# Reading a minibinder interface on a plant O-methyltransferase dimerisation domain

The starting design is a 74-residue minibinder of three helices, and it lays its third helix along a helical surface of the target. That target is a plant O-methyltransferase dimerisation domain-containing protein from rosids, and the sequence here may be just one domain of it. None of these binders has been made or assayed, so all structures and effects on binding are predictions.

Target sequence: MGSQNGEHYSASRLLHAQTHIWNHIFSFINSMSLKSAIDLNIPDIIHKHGKPMPPSLLFSSLQIHPSKTLNIYRLMRILTHSGFFSLQKLPDETEEAYVLTDASTLLLKDNPFSVTPFLLAIRDGPNN

Starting design: SSAGARRLIRQLRRLVREEGNDLEAFFRELAKIVQGYSEELEEEAKTATGQEKADIIETLQAQAKVAKALSLLQ

In silico complex, binder last:
């Protein structure tokens, strides 16, 4: 009963719709990760440190329950991949250290161009 | 295929309903769904031509970004 011509027409429209959905899912993962870092004040903590910040020092500065340390490491890994932070190798150190990028400087609360209030406002969009 | 697409949508709806309050479980299950559907599309791409193949490849590229993001959260 299936028509090959009908399947081809329908398949292309479904694939474009799927691409659209996957792009939204990708954006959701990145936005949720970014919101988490903002909620933890991570950009401002790194900025206040004033130099590349090792992960172990960042984790202790957050004063979170030790069971959450791996979650923060994973959070920073995806945000580094997406360009909000970068890692620098430090001479004679076993850890690379986090550095802000131009994107994360826009997350600093003291920056007059900060977009933090906008990003926090969209987190609970119309999901009903 | 249309059947594959409908199965994917049902899986995503179930995931949101059942794991929406547990983000680690949500991402773990999402990674399995993405991997499984990518394998289906890769198989379909072997016999597709023209615009259909191009559309499958575009969808696979979008899924690869999601898969990479999820792997970084592991």
């Amino acid at each position: 009963m299936g028509s090959q011509n009908g399947e081809h027409y329908s398949a292309s429209r479904l694939l474009h719709a799927q691409t659209h959905i996957w792009n939204h899912i990708f954006s959701f993962i990145n936005s949720m990760s970014l919101k988490s870092a903002i909620d933890l004040n991570i950009p401002d903590i790194i900025h206040k440190h004033g130099k590349p910040m090792p992960p172990s020092l960042l984790f202790s500065s957050l004063q979170i329950h030790p069971s959450k340390t791996l979650n923060i490491y994973r959070l920073m890994r995806i945000l580094t991949h997406s360009g909000f932070f970068s890692l620098q190798k430090l001479p004679d150190e076993t850890e690379e250290a986090y550095v802000l990028t131009d994107a994360s400087t826009l997350l600093l609360k003291d920056n007059p161009f900060s977009v933090t209030p906008f990003l926090l406002a969209i987190r609970d969009g119309p999901n009903n | 295929s249309s059947a594959g697409a409908r199965r994917l949508i049902r899986q995503l709806r179930r995931l949101v309903r059942e794991e929406g309050n547990d983000l680690e479980a949500f991402f773990r299950e999402l990674a399995k769904i993405v991997q499984g559907y990518s394998e289906e599309l890769e198989e379909e791409a072997k016999t597709a031509t023209g615009q259909e193949k191009a559309d499958i490849i575009e969808t696979l590229q979008a899924q690869a970004k999601v898969a990479k993001a999820l792997s970084l959260l592991q």

Early in helix 3, binder Asp55, Ile56 and Thr59 gather around target Leu15. Midway along, binder Val66 meets target Trp22, Ile25 and Phe26. At the far end, binder Leu72 lies against target Arg77, Ile78 and His81. Helices 1 and 2 add contacts from the side. Each design below is compared with the parent, meaning the best design so far.

## The two ends of helix 3

The first design carries Q74Y, which is computed to be unfavorable. In the parent, the binder's terminal Gln74 hydrogen-bonds through its backbone to target Arg74. With tyrosine there, the complex cannot be modelled reliably. A backbone bond needs no particular side chain, so the ring may be hard to accommodate, but there are no dependable new contacts to confirm that.

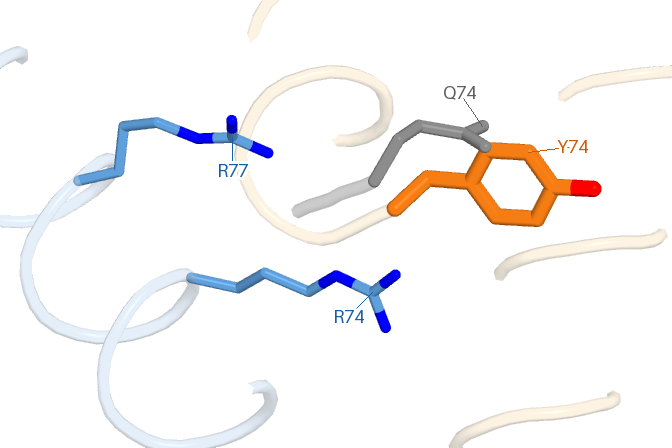
Q74Y beside target Arg74 and Arg77, with the old side chain in gray, the new one in orange and target residues in blue. Each close-up shows one of several predicted models, with close polar atoms joined by dashes; a bond that most other predictions lack is treated as absent in the text.

E52L is computed to be favorable, and this design becomes the parent. Binder Glu52 only grazes target His8 and Leu15, and leucine keeps those light contacts while also brushing Ala11. A nonpolar side chain plausibly suits the neighborhood of an alanine and a leucine better than a carboxylate does, even without tight packing.

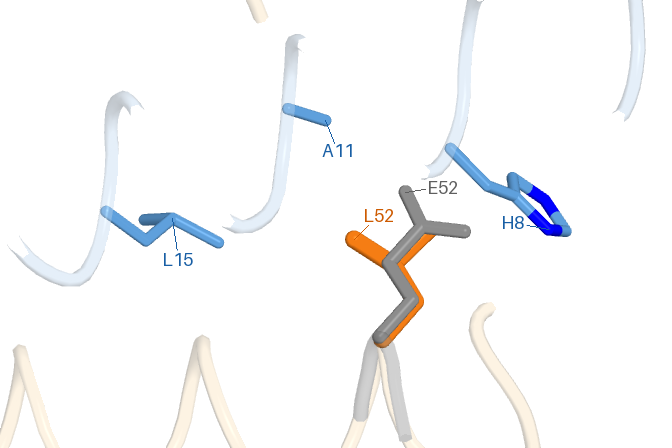
E52L with target His8, Ala11 and Leu15.

## Along the face of helix 3

Combining D55N with A69I gives a design computed to be unfavorable. Binder Asn55 keeps the aspartate's hydrogen bond to target Ser12 and its contact with Leu15, but drops the bond to His16. Binder Ile69 reaches beyond target Phe26 to Ile29 and Ile78.

Elsewhere, binder Lys65 gains a hydrogen bond to target Asn23, while binder Phe27 and Leu70 lose contact with target Phe28 and Ile29, respectively. The larger isoleucine may be displacing its neighbors, though neither mutation can be blamed separately.

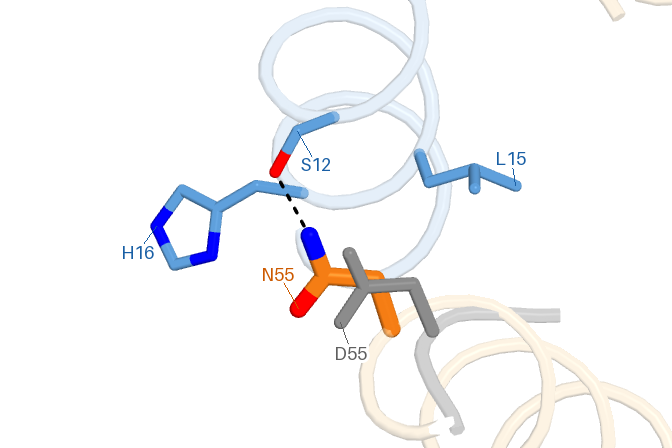
D55N with target Ser12, Leu15 and His16.

The pair A62K and L70F is computed to be strongly unfavorable. In the parent, binder Ala62 rests on target Thr19 and binder Leu70 on target Ile29, whereas the mutant has no trustworthy placement. Both mutations add bulk where the chains already meet, and one adds charge, so either could be responsible.

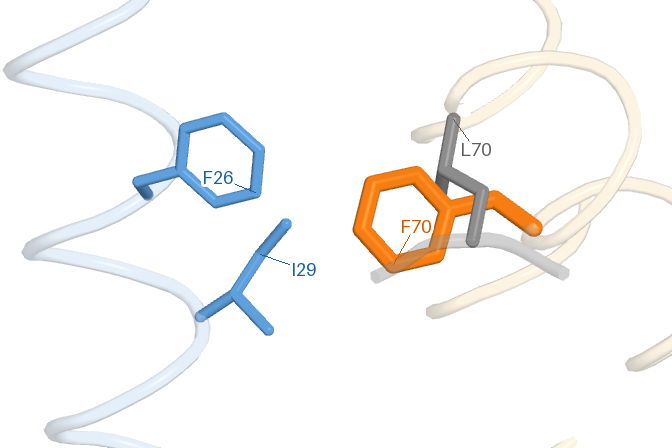
L70F with target Phe26 and Ile29.

Reversing a charge with K68E is computed to be unfavorable. Binder Lys68 lies against target His81, but glutamate finds no lasting partner, and binder Phe27 also loses touch with target Ile29. Lysine's long hydrocarbon stem may give the histidine ring a surface that the shorter glutamate cannot supply.

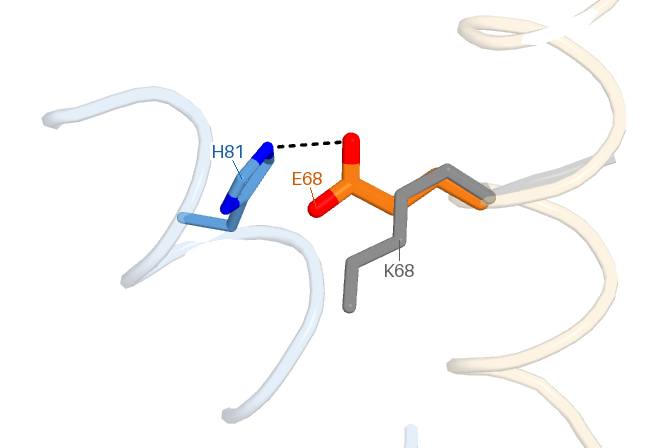
K68E with target His81.

For A69K, the computed effect is strongly unfavorable. Binder Ala69 sits against target Phe26, and with lysine no convincing complex emerges. The likely difficulty is fitting a long, charged side chain into close, largely nonpolar surroundings. A preference for a small residue would also fit the earlier design containing A69I.

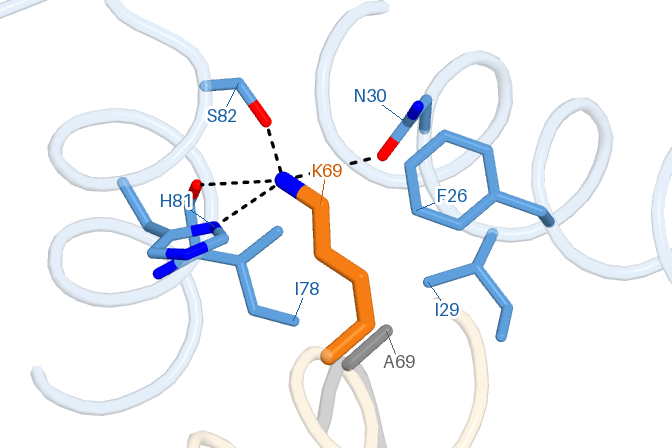
A69K among target Phe26, Ile29, Asn30, Ile78, His81 and Ser82.

A62E is computed to be unfavorable. Binder Glu62 touches target Thr19 just as alanine does, while binder Asp55 loses its hydrogen bond to target His16. These contacts do not settle the cause, although partly shielding a carboxylate from water could carry a cost.

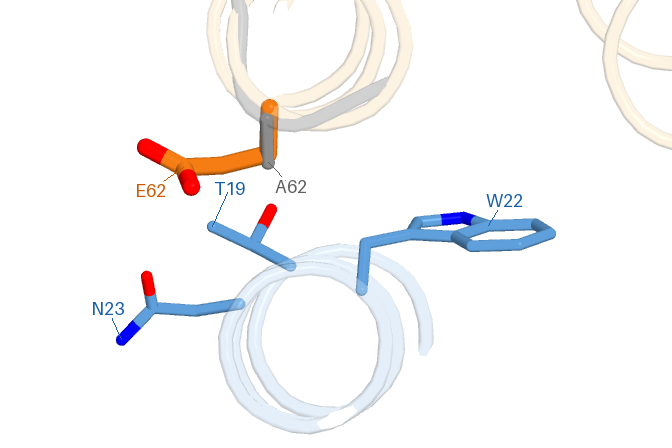
A62E with target Thr19, Trp22 and Asn23.

The next design, T59V, is computed to be favorable, so Val59 joins Leu52 in the parent. Binder Thr59 leans on target Leu15 and hydrogen-bonds to that residue's backbone and to Thr19. Valine stays against Leu15, adds contact with target Gln18 and bonds to Thr19 through its own backbone.

Swapping a hydroxyl for a methyl preserves the branched shape and probably gives a better nonpolar fit. The bond from binder Asp55 to target His16 disappears here too, which suggests that its loss alone does not explain the earlier unfavorable designs.

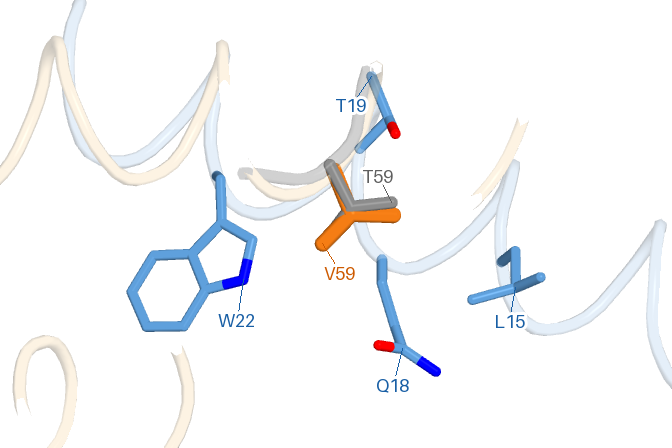
T59V with target Leu15, Gln18, Thr19 and Trp22.

V66S is computed to be strongly unfavorable. Binder Val66 nestles among target Trp22, Ile25 and Phe26, and the serine design cannot be placed with any confidence. Serine presumably leaves this hydrophobic patch underfilled and brings a hydroxyl to a spot with little to satisfy it.

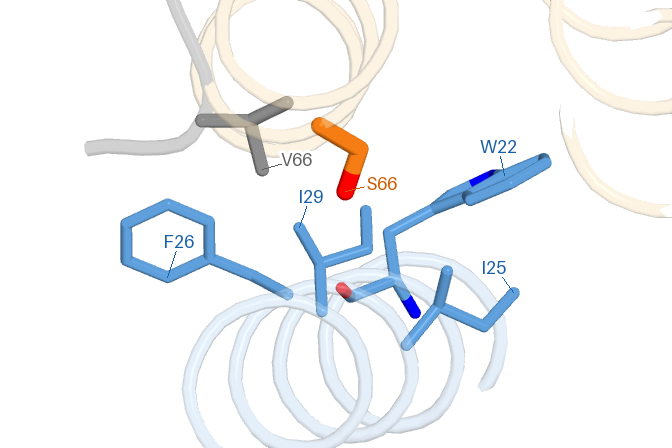
V66S with target Trp22, Ile25, Phe26 and Ile29.

With L72E, the computed result is strongly unfavorable. Binder Glu72 still touches target Arg77 and His81, but gives up leucine's contact with Ile78 and its backbone hydrogen bond to Arg77. Target Arg74 gains a salt bridge with binder Glu24, plus packing and a backbone hydrogen bond from binder Leu73, yet these evidently do not compensate. Despite the nearby arginines, this site seems to need nonpolar coverage more than an opposite charge.

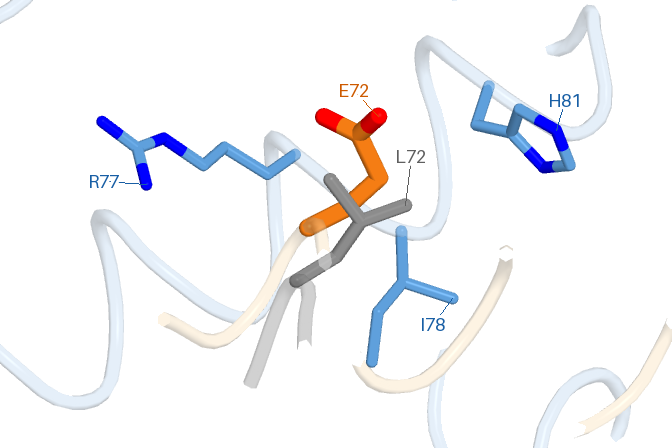
L72E with target Arg77, Ile78 and His81.

## Around target Trp22

Together, I9V and Q63M are computed to be about neutral, and the parent stays as it is. Binder position 9 has no persistent contact with the target as either residue. Binder Met63 remains against target Trp22 but lacks glutamine's hydrogen bond to it. Methionine's nonpolar contact may offset that loss, though the two mutations could also mask each other.

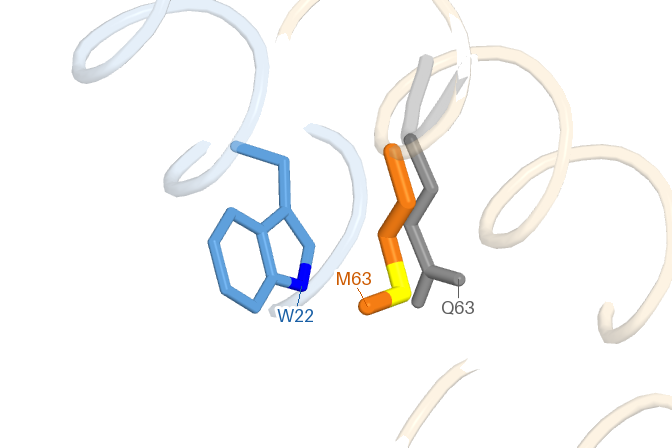
Q63M with target Trp22.

V66F is computed to be strongly unfavorable. Where binder Val66 fits against target Trp22, Ile25 and Phe26, phenylalanine yields no reliable bound arrangement. An aromatic ring matches the chemistry of this patch but is probably too large. Taken with V66S, the result suggests that the site selects for size as well as hydrophobicity.

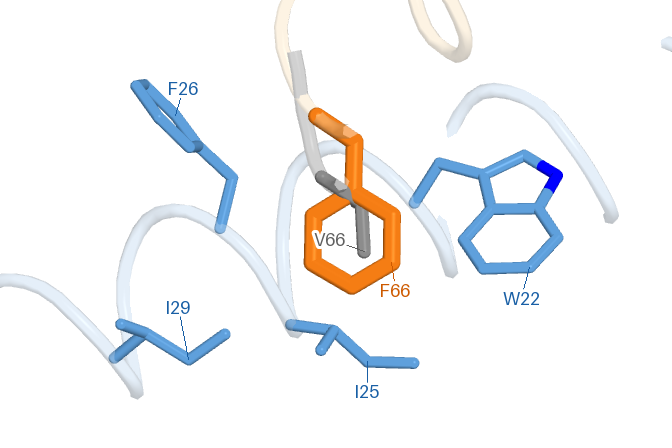
V66F with target Trp22, Ile25, Phe26 and Ile29.

## The flanking helices and the rim

A design with A5Y and L70Y is computed to be strongly unfavorable. The parent sets binder Ala5 against target Leu14 and binder Leu70 against target Ile29, while the mutant's position on the target is uncertain. Crowding is plausible at either site. Both designs with a ring at binder position 70 fare badly, but each carries another mutation.

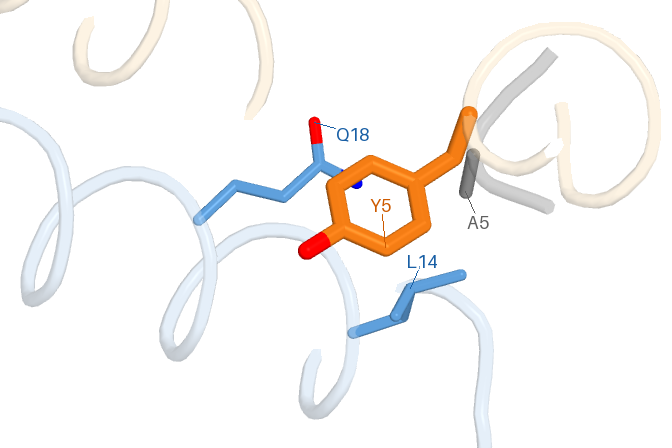
A5Y with target Leu14 and Gln18.

Pairing Y37S with L52M is computed to make little difference, and neither is kept. Binder Tyr37 touches and hydrogen-bonds to target Gln18, whereas serine merely skims Trp22. Binder Met52 settles against target His8 and Ala11, replacing leucine's glancing contact with Leu15. Binder Ala62 also loses contact with target Thr19, and binder Gln63 loses its hydrogen bond to target Trp22. The gains and losses may simply cancel.

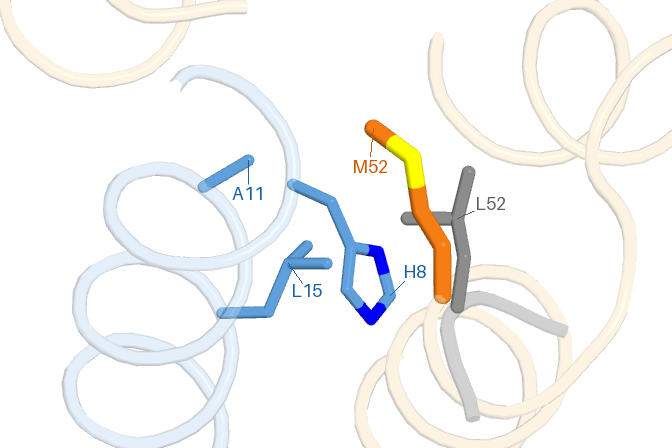
L52M with target His8, Ala11 and Leu15.

Y37Q with Q74S is computed to be favorable, and both pass into the parent. Binder Gln37 trades tyrosine's interactions with target Gln18 for contact with Trp22. Binder Ser74 keeps the backbone hydrogen bond to target Arg74 and adds one to Arg77.

On helix 1, binder Leu8 now reaches target Gln18 and binder Leu12 reaches target Ile25, although binder Gln63 stops hydrogen-bonding to target Trp22. The smaller side chains may let the bundle seat more closely, but the credit cannot be divided between them.

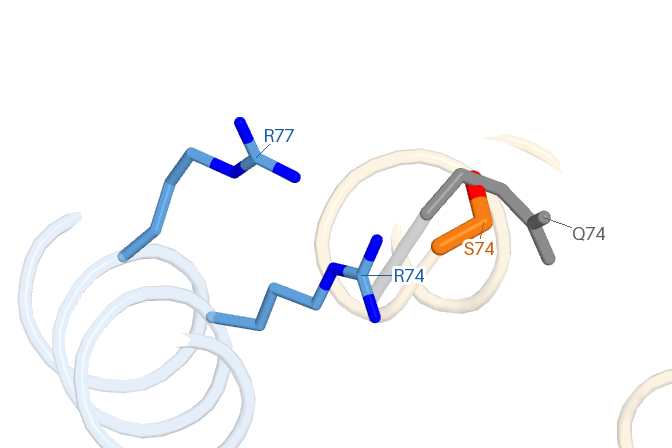
Q74S with target Arg74 and Arg77.

I33Y is computed to be strongly unfavorable. Binder Ile33 hardly reaches target Trp22, while tyrosine presses against it, and binder Asp55 gains packing against target Ser12. In exchange, binder Leu8 loses target Gln18 and binder Glu58 loses target Thr19. The ring may shift how the helices sit, though these contacts do not fully explain so large a penalty.

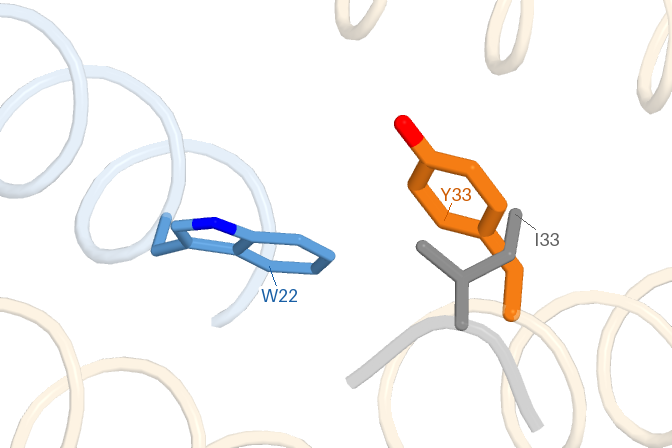
I33Y with target Trp22.

## The interface as a whole

The best design carries Y37Q, E52L, T59V and Q74S, and is computed to be far more favorable than the start, with a confidently predicted interface.

Final design: SSAGARRLIRQLRRLVREEGNDLEAFFRELAKIVQGQSEELEEEAKTATGQLKADIIEVLQAQAKVAKALSLLS

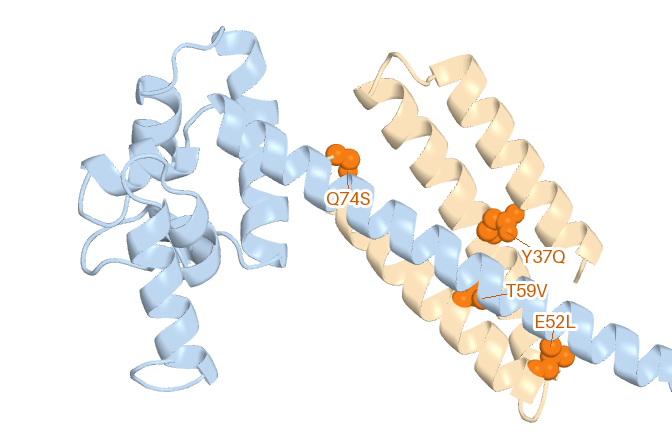
The final complex, with the target in pale blue, the binder in pale orange and side chains that differ from the start as orange spheres.

The predictions favor a binder that covers this target's hydrophobic stripe with modestly sized aliphatic side chains. On helix 3, that means Val59 against target Leu15 and Gln18, Val66 among target Trp22, Ile25 and Phe26, a small Ala69 at target Phe26, and Leu72 over target Ile78. Binder Ala62 and Lys68 are both preferred to glutamate, and Leu70 is best left against target Ile29, although it is never varied alone.

At the edges, the predictions favor leucine over glutamate at binder position 52, and Gln37 together with a small terminal Ser74 whose backbone meets the target's arginines. They argue against charge at binder positions 62, 69 and 72, against either a small polar residue or a large ring at 66, and against tyrosine at 33 or 74. Some hydrogen bonds can be given up in designs predicted to improve, so preserving the close nonpolar fit along helix 3 comes first.